User: The target is a DUF2513 domain-containing protein from Pseudomonas: MKRNWNYIKALLEQVEQANRKGILQEHALNVALGHDIHDPAKKEQATHALQLIVKEAFVESTVDASGVETLISLTWRGHDLLDDMRANVARYEFKHFH

The starting antibody Fv, with VH and VL each numbered sequentially: VH: QVQLQESGPGLVKPSETLSLTCTVSGFSVSDFAYHWVRQAPGKGLEWLGVITTTLRTYYNTPFTSRLTISVDTSKNQFSLKLSSVTAADTAVYYCARVEDEALEHWGQGTLVTVSS VL: EIVLTQSPDFQSVTPKEKVTITCRASQSVGNDLHWYQQKPDQSPKLLIKHVSESLSGIPSRFSGSGSGTDFTLTINSLEAEDAATYYCQQMDERPPTFGQGTKLEIK

Modelled complex:
Amino acid sequence: MKRNWNYIKALLEQVEQANRKGILQEHALNVALGHDIHDPAKKEQATHALQLIVKEAFVESTVDASGVETLISLTWRGHDLLDDMRANVARYEFKHFH
Amino acid sequence: QVQLQESGPGLVKPSETLSLTCTVSGFSVSDFAYHWVRQAPGKGLEWLGVITTTLRTYYNTPFTSRLTISVDTSKNQFSLKLSSVTAADTAVYYCARVEDEALEHWGQGTLVTVSS
Amino acid sequence: EIVLTQSPDFQSVTPKEKVTITCRASQSVGNDLHWYQQKPDQSPKLLIKHVSESLSGIPSRFSGSGSGTDFTLTINSLEAEDAATYYCQQMDERPPTFGQGTKLEIK
């Protein structure tokens, strides 16, 4: 599955905006999806984006004993990626905005 | 509305790998954390492990070398593999979904017997 | 690993009587303690979550109380269908653990 840069940016922005307690990963995902929350294909793409930012350590997160994940904050790498995306829009090509 | 259903062979030979699948209906398997729990005949409940929505896995200490939990999103399934089984692994195996930090949804369970 | 010790292990009870089951944790679990009911040949069923939170579809005769390390499940007027094994479970830290179970039978 390809990286969806629109969802990656939206998720990083949700984490950036979160207070010091962080944001539940489900809530961040739902906000990033917005009106697409009922589209299974879009939901799969956004979940993939979430998996990438966690796996690549763009966010710091915690997992409780039940397996619920909270996205606490952007890492330094996460800030750098988000800054680069804001400064270099053409490189990331947000063509899926219609 | 959420339904979980375990499936797999009921009999496994010692030293072989126990392989089970949990089929999820009503929701995407990728939207929640899923647990495996087992119960030996006449015994209590034993937690085996969890897979999160970000595909992190956590296993109970005795099982860390033998247990693998994985997800197949295309089939809306998650699975358990337990290698090198013995008679001590004879149990009913349950899959379960967390809701609000509790195991609110359980499959019906499937008995796996480890015997020659 | 947090050990949950239930008491009693087994109890034979008269219908309409009040039943109390205790669960003691080896360390504080805050309010991350849940109760499950398991009838013979059935899957566990969530009965009470977060110590005392009632659930839709669970009879009001079931209630929970306690905090920290000491927790209680109460059945105020036992019915025959309540014959089952009851488990407490902590979800405060990995690994999640269950109590050994309390089996209730009807006299």

Expert: All structures and outcomes here are computed rather than measured, so real binding may differ.

User: VH R56, in CDR-H2, hydrogen-bonds to target S61 and forms a salt bridge with target E69. Tell me whether R56K leaves predicted binding better or worse.

Expert: Better, so this becomes the working design. Lysine keeps both interactions; its smaller charged tip may fit more comfortably.

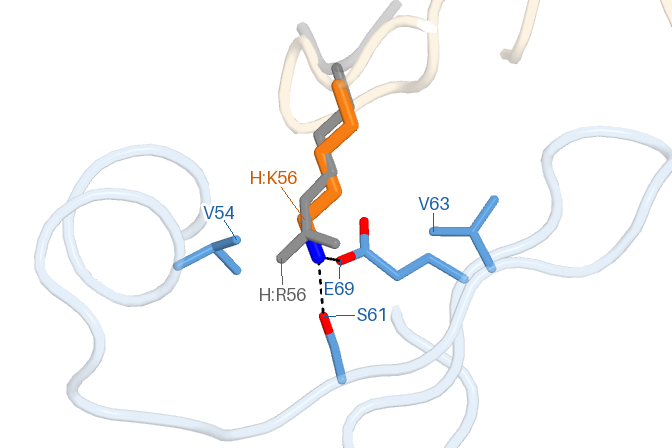
VH R56K beside target S61 and E69, with the old side chain gray, the new one orange and target residues blue. Here and below, any dashes link polar atoms that lie close in one sampled model; the text counts only contacts that most of the models share.

User: VH D31, in CDR-H1, pairs with target K43. VH T54, in CDR-H2, nestles against target L50, V54 and E69, hydrogen-bonding to the last. Is D31Y/T54W a predicted improvement?

Expert: No, a large regression, with no reliable placement on the target. Tryptophan may overcrowd the threonine's niche, though either swap could be responsible.

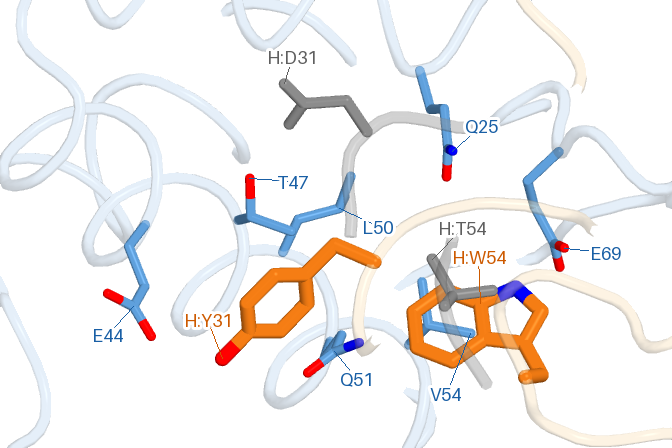
VH D31Y/T54W with target E44, T47, L50, V54 and E69.

User: VH K56 engages target S61 and E69, while VH E101, in CDR-H3, sits near the like-charged target D64. How does K56R/E101M change predicted affinity?

Expert: It probably lowers it. Arginine keeps both partners, and methionine rests against target D64 and S66. Any relief from repulsion apparently fails to offset restoring the less favored arginine.

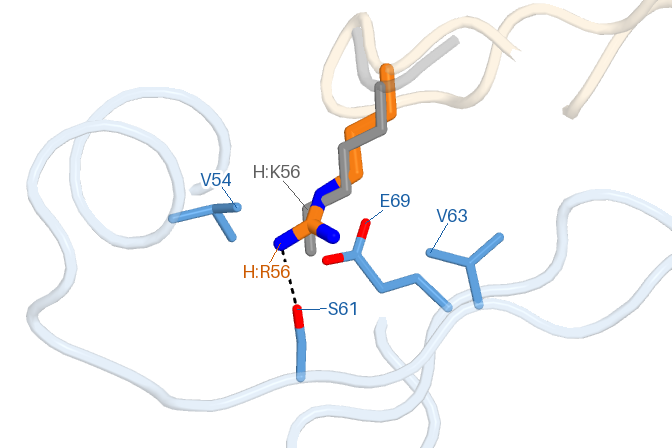
VH K56R with target V54, S61, V63 and E69.

User: VL L55, in CDR-L2, has no consistent target contact. Does VH K56R/VL L55V, again replacing the lysine at target S61 and E69, leave modelled binding better or worse?

Expert: Worse. Arginine makes the same bonds and valine gains no lasting contact, so the reversion may account for the loss.

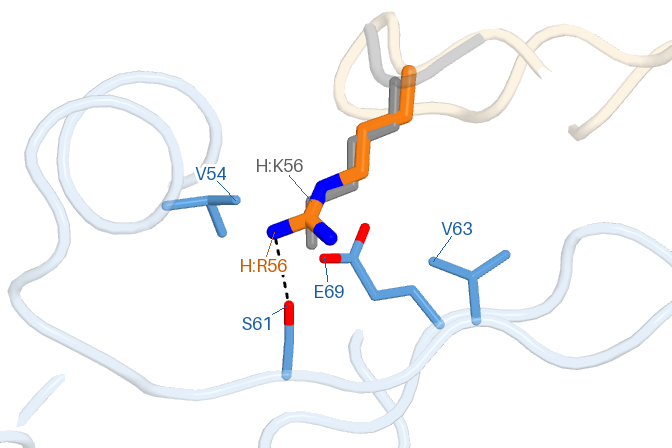
VH K56R beside target S61 and E69.

User: In CDR-H3, VH V98 touches target S66, and VH E101 lies near target D64. Does V98S/E101Y represent a predicted improvement?

Expert: No, a steep decline, although serine hydrogen-bonds to the target S66 backbone and tyrosine meets target D64 and V68. These contacts don't explain it; lost valine packing is one possibility.

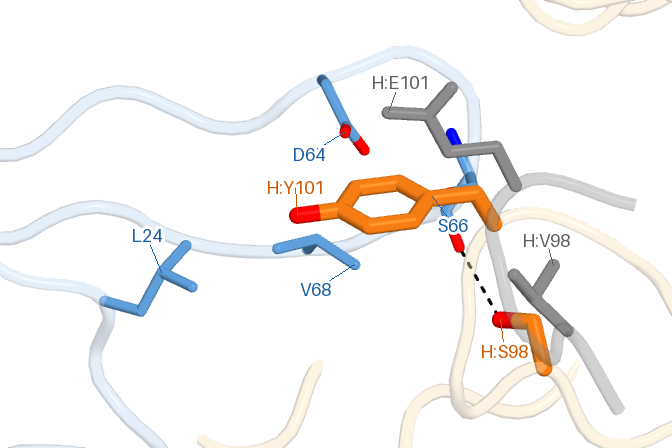
VH V98S/E101Y with target D64, S66 and V68.

User: VH T54 sits against target L50, V54 and E69. How does T54H alone change expected affinity?

Expert: It probably lowers it sharply. No dependable bound arrangement emerges, suggesting that a ring cannot replace threonine's compact shape and hydroxyl.

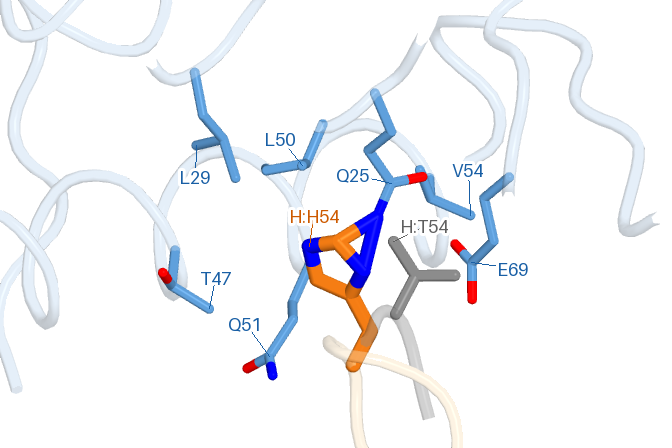
VH T54H with target L50, Q51, V54 and E69.

User: VH T54 hydrogen-bonds to target E69, and VH L55 leans on target Q51. Tell me whether T54L/L55I leaves predicted binding better or worse.

Expert: Worse. The new leucine contacts target L50, Q51, V54 and E69 but lacks the hydrogen bond, while isoleucine only grazes target Q51. Either loss could matter.

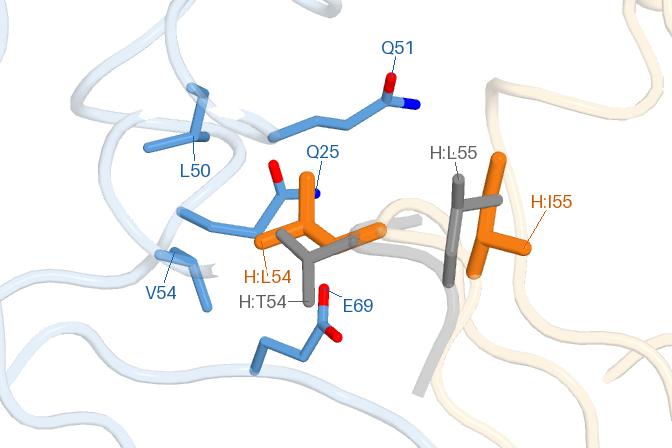
VH T54L/L55I with target L50, Q51, V54 and E69.

User: VL R94, in CDR-L3, hydrogen-bonds to the backbone of target V63 and D64 and touches target A65. Is VH T54L/VL R94Y, which also replaces the threonine bonded to target E69, a computed improvement?

Expert: No, a large regression, and this candidate's placement is uncertain. Removing hydrogen-bonding anchors from two loops at once may be too costly.

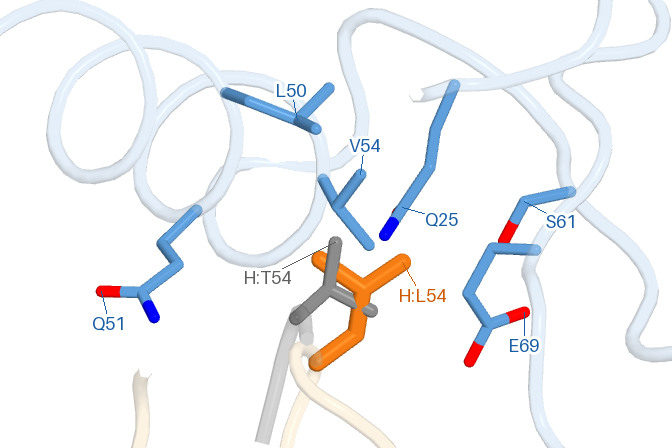
VH T54L with target L50, V54 and E69.

User: VH K56 bonds with target S61 and E69. How does K56N change modelled affinity?

Expert: It probably lowers it greatly. Asparagine merely brushes target V54, V63 and E69. It is neutral, so the salt bridge goes, and it seems too short to reach target S61.

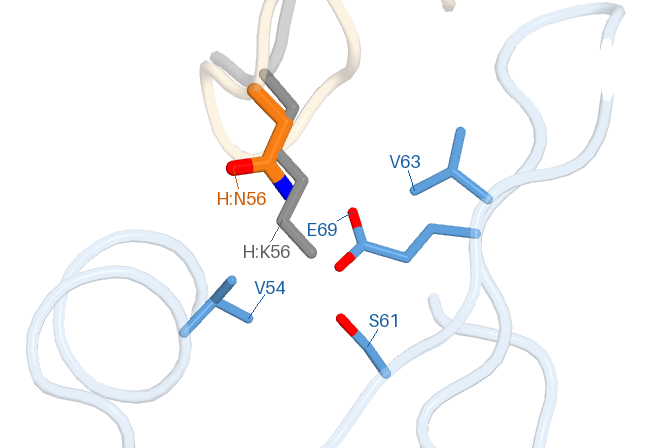
VH K56N with target V54, S61, V63 and E69.

User: VH T53, in CDR-H2, rests on target Q25 and makes a backbone hydrogen bond with target Q51. Does T53V leave predicted binding better or worse?

Expert: Better, and it joins VH K56 in the working design. Both contacts persist. Valine has nearly threonine's shape, with a methyl replacing the hydroxyl, which may make it easier to bury.

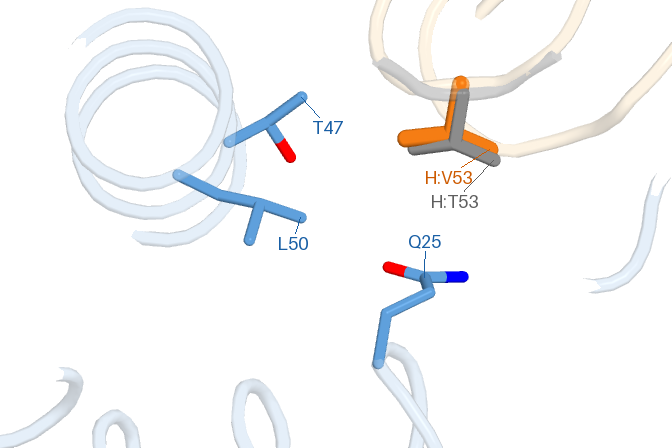
VH T53V with target Q25, T47 and L50.

User: VL E93 skims target A65, and VL R94 holds the backbone of target V63 and D64. Is E93A/R94S a predicted improvement?

Expert: No, a major setback. The antibody docks differently, with alanine grazing target A90 and serine against target F94. Losing arginine's hydrogen bonds plausibly frees it to move, though the swaps aren't separated.

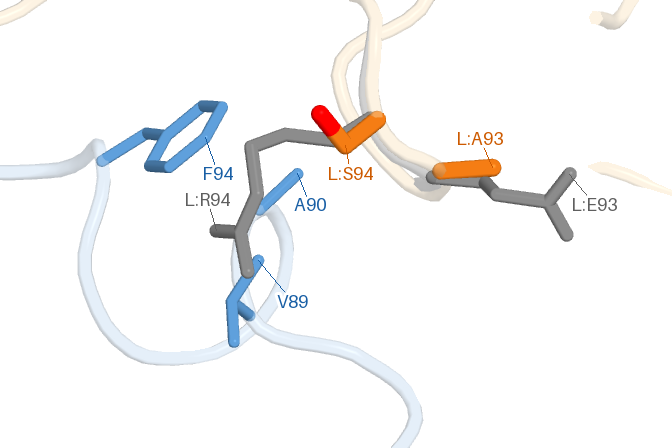
VL E93A/R94S with target V89, A90 and F94, the old binder overlaid on the new pose.

User: VH K56 has its hydrogen bond to target S61 and its salt bridge to target E69. How does K56W change expected affinity?

Expert: It probably lowers it a great deal. Tryptophan lies against target V54 but makes neither bond, and VH V53 loses its contact with target Q25. As with asparagine, the missing positive charge is a likely cause, and the bulky ring may also shift the loop.

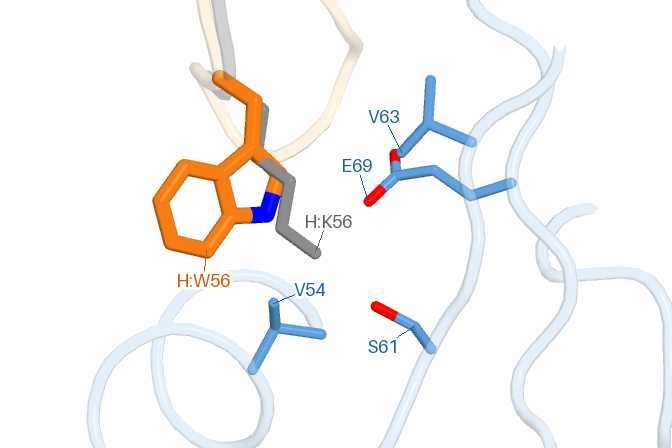
VH K56W with target V54, S61, V63 and E69.

User: VL D92, in CDR-L3, has a glancing contact with target A65. Tell me whether D92E leaves modelled binding better or worse.

Expert: Neither; predicted binding looks about equal, so the swap isn't kept. Glutamate has the same charge and the same marginal contact, apparently adding nothing.

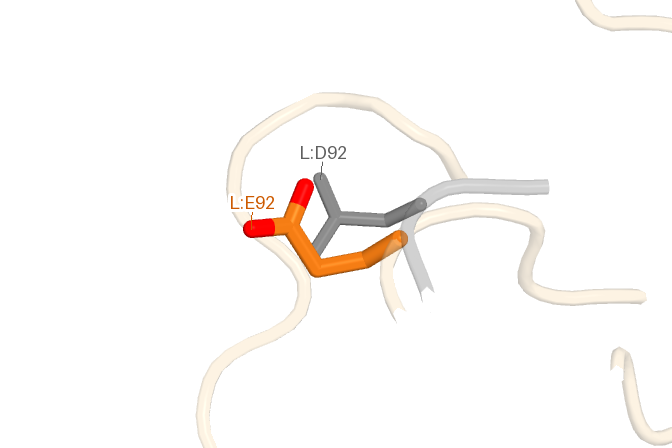
VL D92E, with no target residue near enough to be drawn.

User: VH V98 rests against target S66, and VL R94 touches target A65 while bonding to the backbone of target V63 and D64. Does VH V98L/VL R94M represent a predicted improvement?

Expert: No, a large regression, with no trustworthy pose from which to read contacts. Methionine has much of arginine's length, but its side chain cannot donate those hydrogen bonds. Every candidate replacing VL R94 so far fares much worse, yet each carries a second swap, and here the larger leucine could contribute.

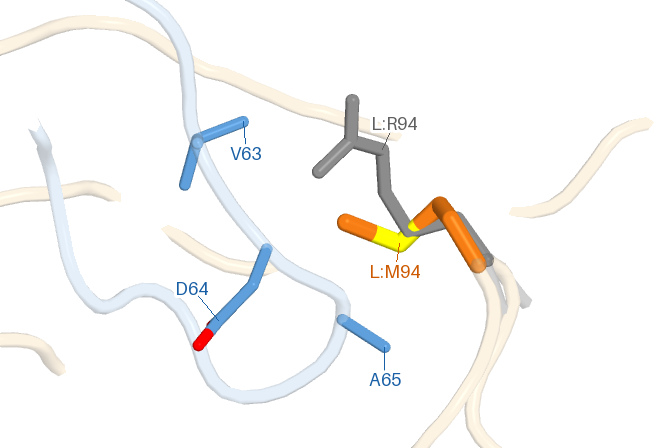
VL R94M with target V63, D64 and A65.

User: VH V53 sits against target Q25, with a backbone hydrogen bond to target Q51. How does V53H change computed affinity?

Expert: It probably lowers it steeply. Histidine keeps the backbone bond and both touches and hydrogen-bonds to target T47, but gives up target Q25. The site seems to favor a small branched side chain, and an extra hydrogen bond apparently cannot make up for a poorer fit.

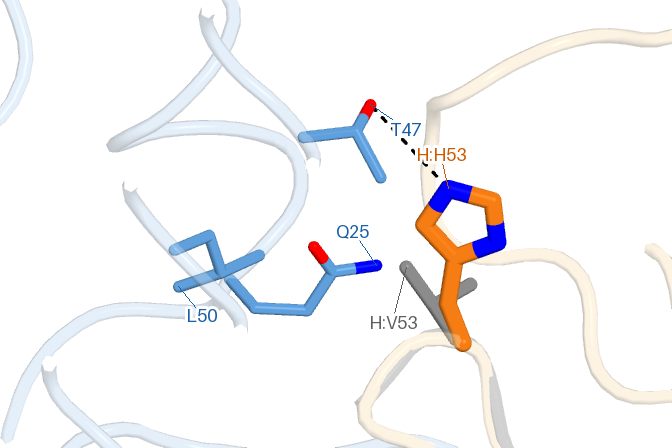
VH V53H with target Q25, T47 and L50.

User: In CDR-H1, VH S28 has no regular contact with the target, while VH D31 lies against target K43 and forms a salt bridge with it. Does S28L/D31W leave predicted binding better or worse?

Expert: Better, and both swaps enter the working design. Leucine meets target P40, K43 and E44, tryptophan spreads over target L29, L33, I37 and K43, and VH S30 gains a hydrogen bond to target E44. Covering this largely nonpolar helical patch plausibly outweighs the lost salt bridge, though neither swap can be credited alone.

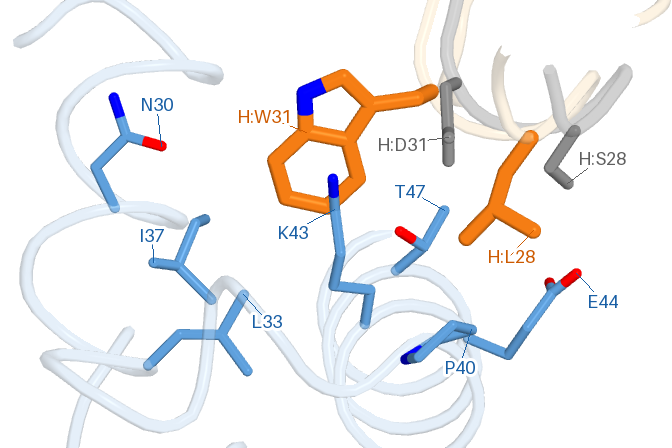
VH S28L/D31W with target L33, I37, P40, K43 and E44.

User: Which design comes out best overall?

Expert: The one carrying VH S28L/D31W/T53V/R56K, with VL unchanged. It is predicted to bind far better than the start, and its interface is modelled with confidence. Its sequence is: VH: QVQLQESGPGLVKPSETLSLTCTVSGFLVSWFAYHWVRQAPGKGLEWLGVITVTLKTYYNTPFTSRLTISVDTSKNQFSLKLSSVTAADTAVYYCARVEDEALEHWGQGTLVTVSS VL: EIVLTQSPDFQSVTPKEKVTITCRASQSVGNDLHWYQQKPDQSPKLLIKHVSESLSGIPSRFSGSGSGTDFTLTINSLEAEDAATYYCQQMDERPPTFGQGTKLEIK

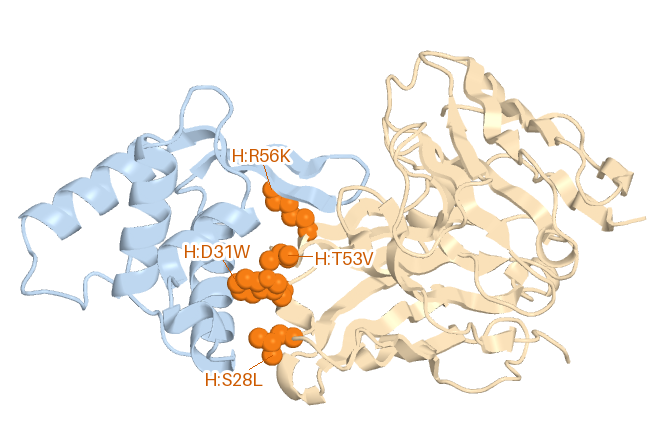
The whole final complex, with the target pale blue, the binder pale orange and the side chains that differ from the start as orange spheres.

User: What does this target want from a binder?

Expert: The predictions favor a closely fitted CDR-H2. That means a small nonpolar valine at VH 53 against target Q25, threonine at VH 54 touching target L50 and V54 while bonding to target E69, and a positive charge at VH 56 for target S61 and E69, with lysine ahead of arginine. In CDR-H1 they favor large hydrophobic side chains over the target's helical surface, as with VH L28 and W31 together.

Around the target's A65 and S66 loop, the predictions favor keeping VL R94 for its hydrogen bonds to the target backbone and VH V98 for its packing, though both are changed only alongside other swaps. VH H35, VL M91 and VL P96 also hold this loop, but go untested.

They disfavor rings at VH 53 or 54, a neutral residue at VH 56, and giving up the bonds to target E69 for nonpolar contact. Removing the like charge at VH E101 brings no net predicted gain in either pairing tried.